# A nanobody against YwnH, mutation by mutation

The target is the putative phosphinothricin acetyltransferase YwnH: MTLRLAEHRDLEAVVAIYNSTIASRMVTADTEPVTPEDRMEWFSGHTESRPLYVAEDENGNVAAWISFETFYGRPAYNKTAEVSIYIDEACRGKGVGSYLLQEALRIAPNLGIRSLMAFIFGHNKPSLKLFEKHGFAEWGLFPGIAEMDGKRYDLKILGRELS

The starting nanobody is: QVQLVESGGGLVQAGGSLRLSCAASGFDFSKAAAYWYRQAPGKEREWVAAITSSGSYIRYADSVKGRFTISRDNAKNTVYLQMNSLKPEDTAVYYCNVVEYFSFSRSIQYWGQGTQVTVSA

The two are predicted to dock like this:
Amino acid sequence: MTLRLAEHRDLEAVVAIYNSTIASRMVTADTEPVTPEDRMEWFSGHTESRPLYVAEDENGNVAAWISFETFYGRPAYNKTAEVSIYIDEACRGKGVGSYLLQEALRIAPNLGIRSLMAFIFGHNKPSLKLFEKHGFAEWGLFPGIAEMDGKRYDLKILGRELS
Amino acid sequence: QVQLVESGGGLVQAGGSLRLSCAASGFDFSKAAAYWYRQAPGKEREWVAAITSSGSYIRYADSVKGRFTISRDNAKNTVYLQMNSLKPEDTAVYYCNVVEYFSFSRSIQYWGQGTQVTVSA
């Protein structure tokens, strides 16, 4: 796995990886796929301080991505960021999640980030365990706020300070 | 209060041109992507064109490529759709949509009320 900054040519792959996670109902609240044009602005809005990285496998194919997002958009939160990690279905169980999260923890202080947060469904036990193993703690719980296929799910906020 | 107001629609003969405008107020337009959609009678709303907040990236639906041009003027808080070589199939209500993203799955978006475009044979 080779981590690099995303380039515009990666937009379709980034969207395809996100869409691959929808069917499980474990990762995202979206229940329908999104299109590259729907996310073109999100993609191009990443900056040096809030970057988007892609991870390439040994064949040069984009297999995962990690994004840093501005939290809430107000100046008081400028040192707080949301991190998101998405891994292609075919690459699960290969240590990619731990690698990307370790890289995020290495990168974030250099971006001026003091607090990292992740929004993870309460039933997504593998992701919760992964983040907790890397020093994230539960900072919040939104009980039952997501509804998919007639069922309600908790959303957890995991957080970690970096200084 | 946020407002999006489309204008420039009307009746035009096939082969003609129209320029649609969408004027935005009540928010920071320079941080939002802009889209044009259209809906013909009895059909679902369909995407037509997209432009990023900076104007650096633009995409079109295949049915309008080469005929329509999206542009924006952030100083005037306005997005445009120049429609050339119009066909009767382009007859629809045209909607302006603007979206500001905070993450992949979190956004704020607004829709205009639409402007009618009618292309006669």

The site centres on the target helix from P36 to S44, flanked by H8, E12, Y18, a loop around T28, and strands bearing W65, E69 and E82. The nanobody's CDR2 meets target M40 and E41, while CDR3 reaches past R39 and W42 toward the strands. Numbering is sequential along each chain, not by an antibody scheme.

All structures and binding effects here come from prediction, not from experiment. Each variant is compared with its parent, the best design up to that point. Mutations always refer to the nanobody.

## CDR2 and CDR3 along the central helix

What does Y101R do? Y101 lies against target R39, E41 and W42, hydrogen bonding to R39 and the D38 backbone. The variant outperforms the starting design in silico and becomes the parent. R101 keeps the D38 bond and still lines R39 and W42, while nanobody Y35 and A50 gain contact with target E37 and M40. A few other contacts disappear, and the arginine brings like charge close to R39, so the interface does not clearly explain the gain.

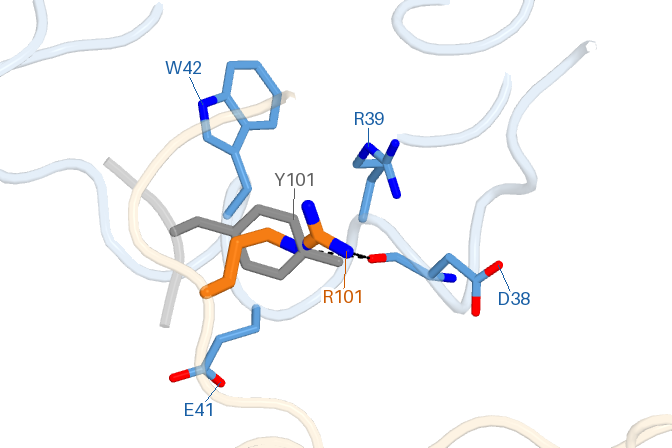
Y101R near target D38, R39, E41 and W42, with the old side chain gray, the new one orange and target residues blue. In every panel, a dashed line is a polar contact in that particular model; a bond that most other predictions lack is treated as absent in the text.

How does Y57D+S103G fare? Y57 rests against target H8 and S44, and S103 grazes W42 and E69. Predicted affinity is higher, and both mutations carry forward. D57 hydrogen bonds to H8 and touches M40, while G103 only brushes W42. A shorter polar group may suit the space beside H8, or glycine may ease the bend of CDR3; their effects cannot be separated.

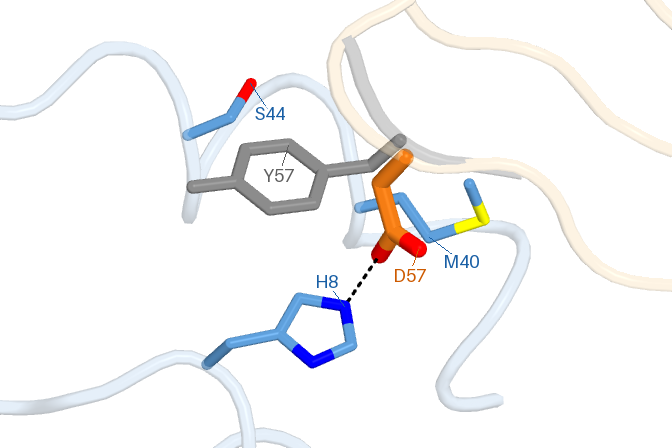
Y57D with target H8, M40 and S44.

What happens with S53D+S56R+G103A? S53 hydrogen bonds to target E41 through both backbone and side chain, while S56 and G103 only skim S44 and W42, respectively. The variant underperforms badly in silico and is dropped. The model cannot place it reliably, so there are no new contacts to interpret. Repulsion between D53 and E41 is plausible, but the bulky arginine or the loss of glycine's flexibility could also contribute.

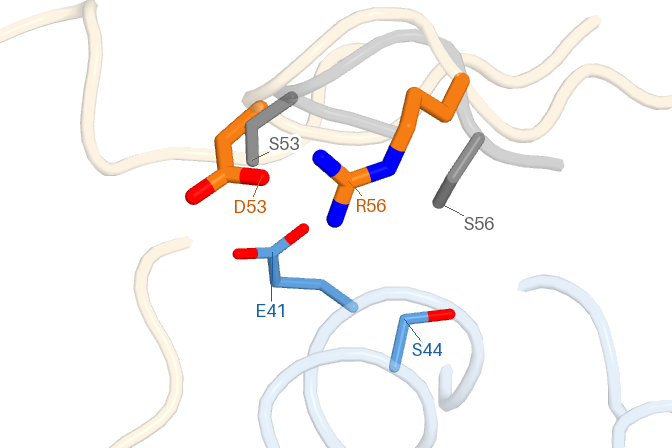
S53D and S56R with target E41 and S44.

What about I58W, where the isoleucine has only glancing contact with target M40? Predicted affinity is about the same, so the parent stays. W58 is just as peripheral, although nanobody R101 picks up contact with target E41. The larger ring probably finds no target surface to cover.

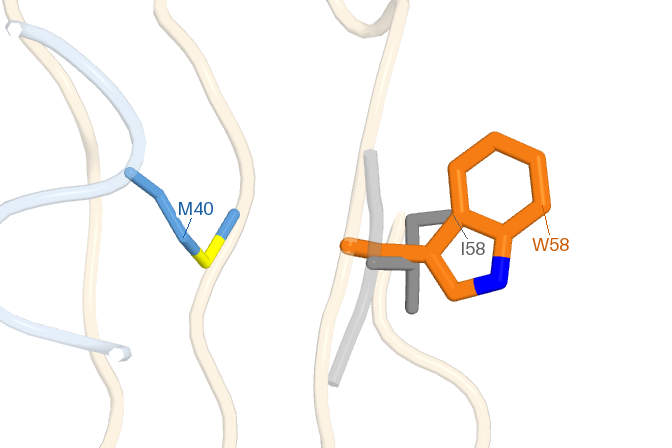
I58W with target M40.

## CDR3 around target W42

How does R101F+F104P+S105D compare? R101 bonds to the target's D38 backbone and lies along R39 and W42. F104 sits among Y18, V34, R39, W42 and W65, with a backbone hydrogen bond to R39, and S105 bonds to D30. This variant outperforms its parent in silico and replaces it.

F101 now covers R39, E41 and W42 without the charge conflict. P104 retains the backbone bond and nestles against W42, W65, E69 and S84. D105 touches Y18 and hydrogen bonds to T28 and the A29 backbone. Nanobody R59 and R106 also gain salt bridges to target E37 and E82. Proline may hold the loop in a shape that favors these contacts, though the credit belongs to the set.

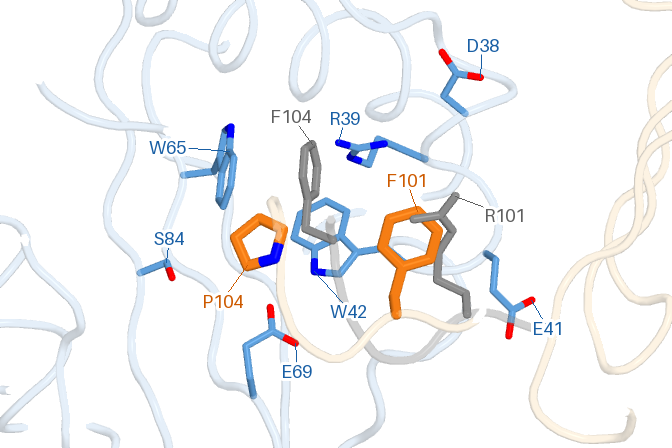
F104P and R101F with target D38, R39, E41, W42, W65, E69 and S84.

## Around target M40 and E41

What is the effect of T52D+I58E+F102Y? T52 leans on target M40, I58 grazes it, and F102 lightly meets E69, T70 and E82. Predicted affinity is far lower, and the parent is kept. D52 scarcely reaches M40, E58 has no persistent contact, and Y102 remains marginal. Nanobody A50 also loses M40, and S53 loses its bonds to E41. Adding acids beside a methionine on an acidic helix probably unseats CDR2, but no single mutation is isolated.

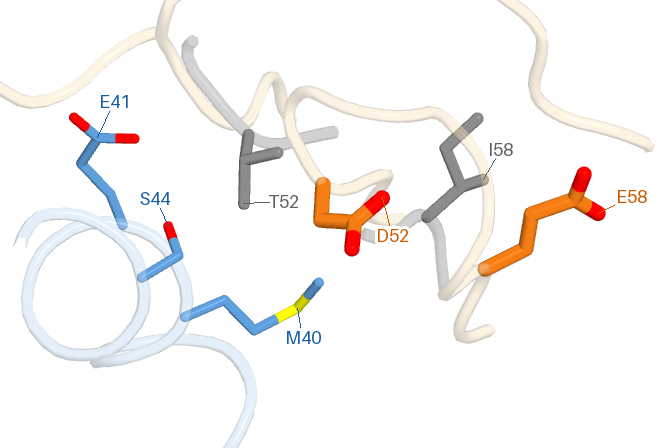
T52D and I58E with target M40, E41 and S44.

What does R59H change? R59 forms salt bridges with target E12 and E37 and lies against E37 and M40. The variant underperforms in silico and is set aside. H59 still touches E37 and M40 but makes neither bridge. Histidine is shorter and mostly neutral, so it may occupy this acidic patch without offering charge in return.

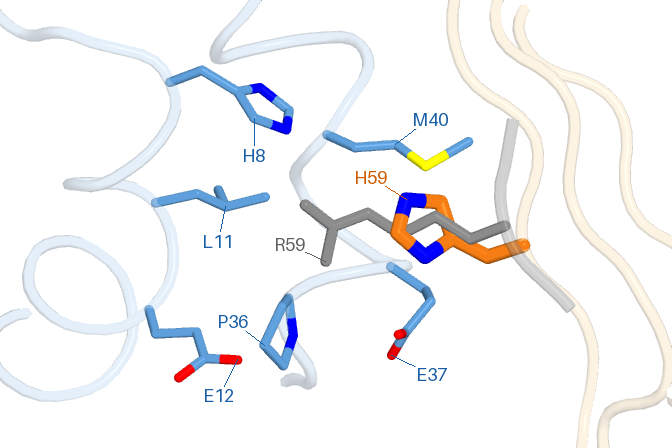
R59H with target H8, L11, E12, P36, E37 and M40.

How about A33G+E100R? A33, in CDR1, contacts target E41, whereas E100, in CDR3, has no lasting contact with the target. Predicted affinity rises, making this the new parent. G33 now hardly meets E41, and R100 makes no stable contact either, so direct contacts do not account for the result. Swapping a negative charge for a positive one may help at a distance against this acidic site, or glycine may give E41 room.

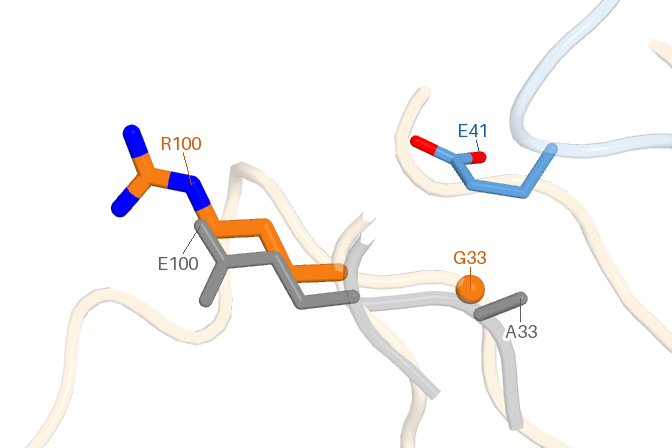
A33G and E100R with target E41.

What follows from D57E+I58T? D57 sits against target H8 and M40, and I58 is at the fringe of M40. The variant performs on a par with its parent in silico and is not adopted. E57 keeps both contacts and hydrogen bonds to H8, while T58 stays at the fringe. This edge seems to accommodate either length of acid.

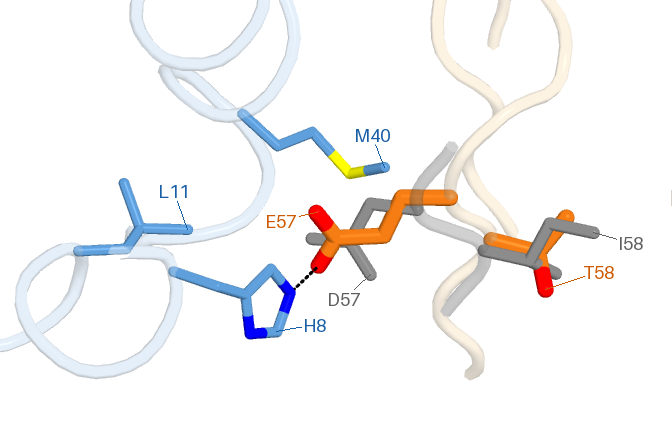
D57E and I58T with target H8, L11 and M40.

## The CDR3 tip and the target's strands

What does P104L do? P104 bonds through its backbone to target R39 and fits against W42, W65, E69, S84 and Y86. Predicted affinity is lower, so proline stays. L104 reaches Y18, W42, W65 and Y86, but the R39 bond is gone. Nanobody D105 also loses Y18, T28 and A29 and ends up near the like-charged target E82. Leucine suits aromatic surroundings chemically, which suggests that proline's value lies in shaping the loop and positioning its neighbor.

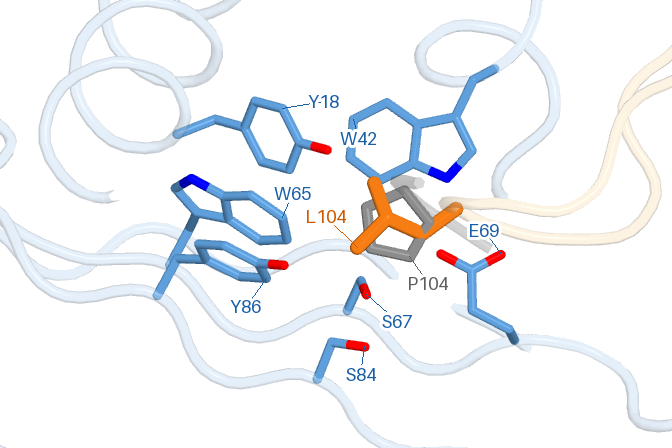
P104L with target Y18, W42, W65, S67, E69, S84 and Y86.

## CDR2 between target H8 and S44

How does S53N fare, given that serine's backbone and side chain both bond to target E41? Predicted affinity is essentially unchanged, and the parent remains. N53 preserves the backbone bond and rests against E41 without the side-chain bond. That contact may make up for it, or the backbone bond may simply matter more.

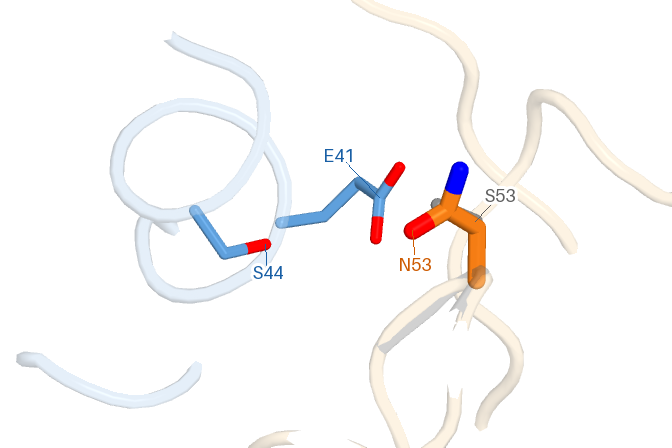
S53N with target E41 and S44.

What about A50V+R59S? Both original residues touch target M40, and in this parent R59 has a salt bridge to E12. The variant roughly matches the parent in silico and is not carried forward. V50 and S59 both contact M40, and the bridge disappears. New hydrogen bonds run from nanobody Y35 to the target's D38 backbone and from D57 to S44. These, or the larger valine, may compensate. Despite the histidine result, the bridge is therefore not indispensable in the model.

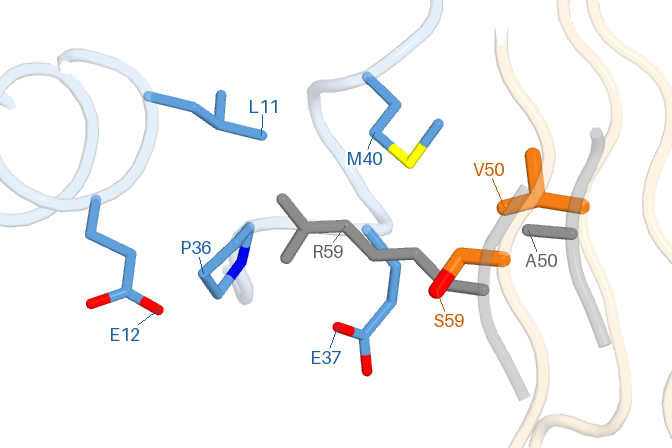
R59S and A50V with target L11, E12, P36, E37 and M40.

What happens with T52K+I58T? T52 lies against target M40 and S44, with I58 just skimming M40. The variant underperforms by a wide margin in silico and is discarded. K52 touches only S44, T58 drifts out of regular contact, and nanobody D57 loses target H8. Since I58T was tolerated alongside D57E, lysine is the likelier cause. With both aspartate and lysine at 52 losing close contact with M40, a compact, uncharged residue appears to fit best.

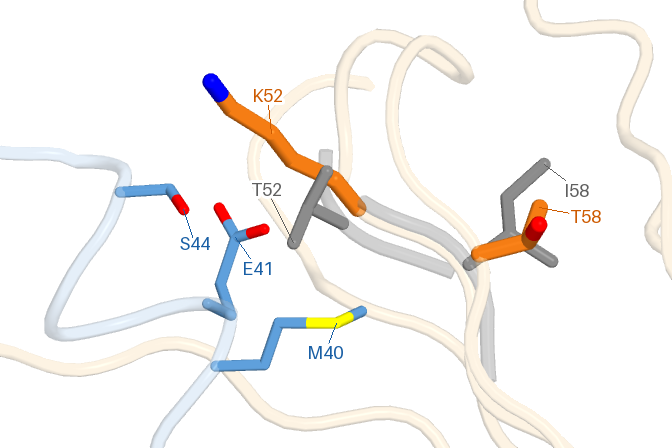
T52K and I58T with target M40, E41 and S44.

## Polar contacts across CDR2 and CDR3

How does S53D+R106N compare? S53 hydrogen bonds to target E41, and R106 pairs with target E82. Predicted affinity falls, and the parent is retained. D53 keeps the backbone bond but sets its charge beside E41, while N106 has no consistent partner. Both the repulsion and the lost salt bridge could contribute. The complex still forms in the model, hinting that S53D was not solely responsible for the earlier loss of a reliable placement.

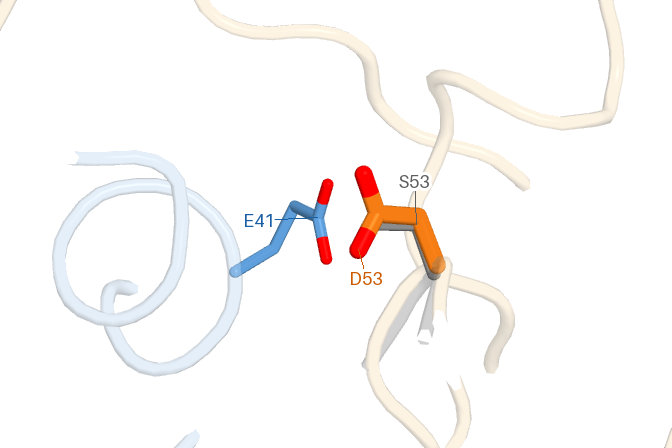
S53D with target E41.

What comes of D57S+I58S? D57 contacts target H8 and M40, while I58 only brushes M40. In silico the variant is about level with the parent, which stays. Both serines merely graze M40, and position 57 no longer reaches H8. The H8 contact thus seems dispensable, and the earlier gain from Y57D+S103G may owe more to removing tyrosine or introducing glycine than to the acid.

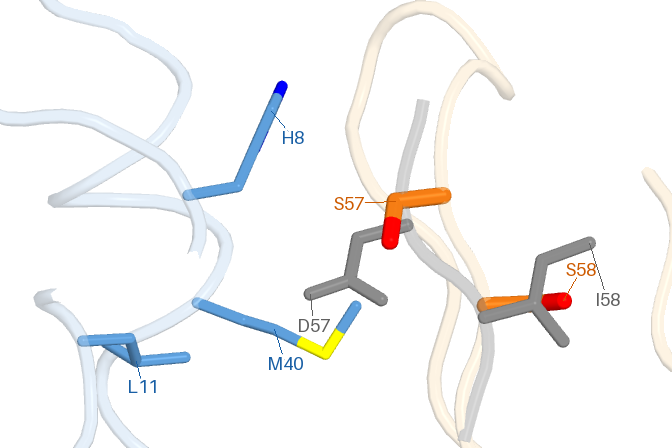
D57S and I58S with target H8, L11 and M40.

What does F101N+D105R do? F101 spans target R39, E41 and W42, and D105 touches Y18 while bonding to T28 and the A29 backbone. Predicted affinity drops sharply, so neither mutation is kept. N101 retains only W42, R105 trades the loop contacts for a salt bridge with E82, and nanobody P104 loses target S84. The new bridge apparently cannot repay the smaller contact surface and lost hydrogen bonds.

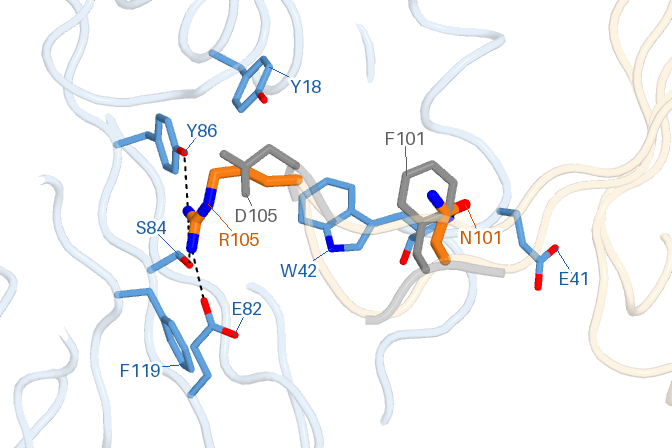
D105R and F101N with target Y18, E41, W42, E82, S84, Y86 and F119.

## The resulting interface

The best design carries A33G+Y57D+E100R+Y101F+S103G+F104P+S105D. It far outperforms the start in silico, and its interface is modelled with confidence.

Its sequence is: QVQLVESGGGLVQAGGSLRLSCAASGFDFSKAGAYWYRQAPGKEREWVAAITSSGSDIRYADSVKGRFTISRDNAKNTVYLQMNSLKPEDTAVYYCNVVRFFGPDRSIQYWGQGTQVTVSA

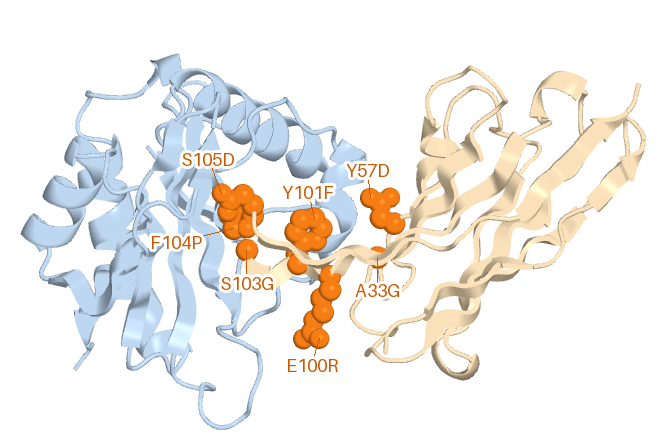
The final complex, with the target pale blue, the nanobody pale orange and side chains that differ from the start as orange spheres.

What does this target want from a binder? In CDR3, the predictions favor a large side chain at 101, such as phenylalanine, lying across target R39, E41 and W42. They favor proline at 104 against W42 and W65, with aspartate at 105 bonding to T28 and A29. Arginine at 106 supplies a partner for target E82.

In CDR2, they favor compact, uncharged residues at 50 and 52 against target M40, and a neutral polar residue at 53 beside E41. Nanobody Y35 and W47 support this region by contacting target E37. Arginine at 59 pairs with target E12, though serine is tolerated together with V50. Position 57 accepts several small or acidic residues, and 58 accepts a wide range of sizes. G33, R100 and G103 are favored only as parts of combinations and make little or no direct contact.

The predictions argue against histidine at 59 and leucine at 104. On the less direct evidence of combined mutations, they also disfavor charge at 52, an acid at 53, and pairing a smaller residue at 101 with a positive charge at 105.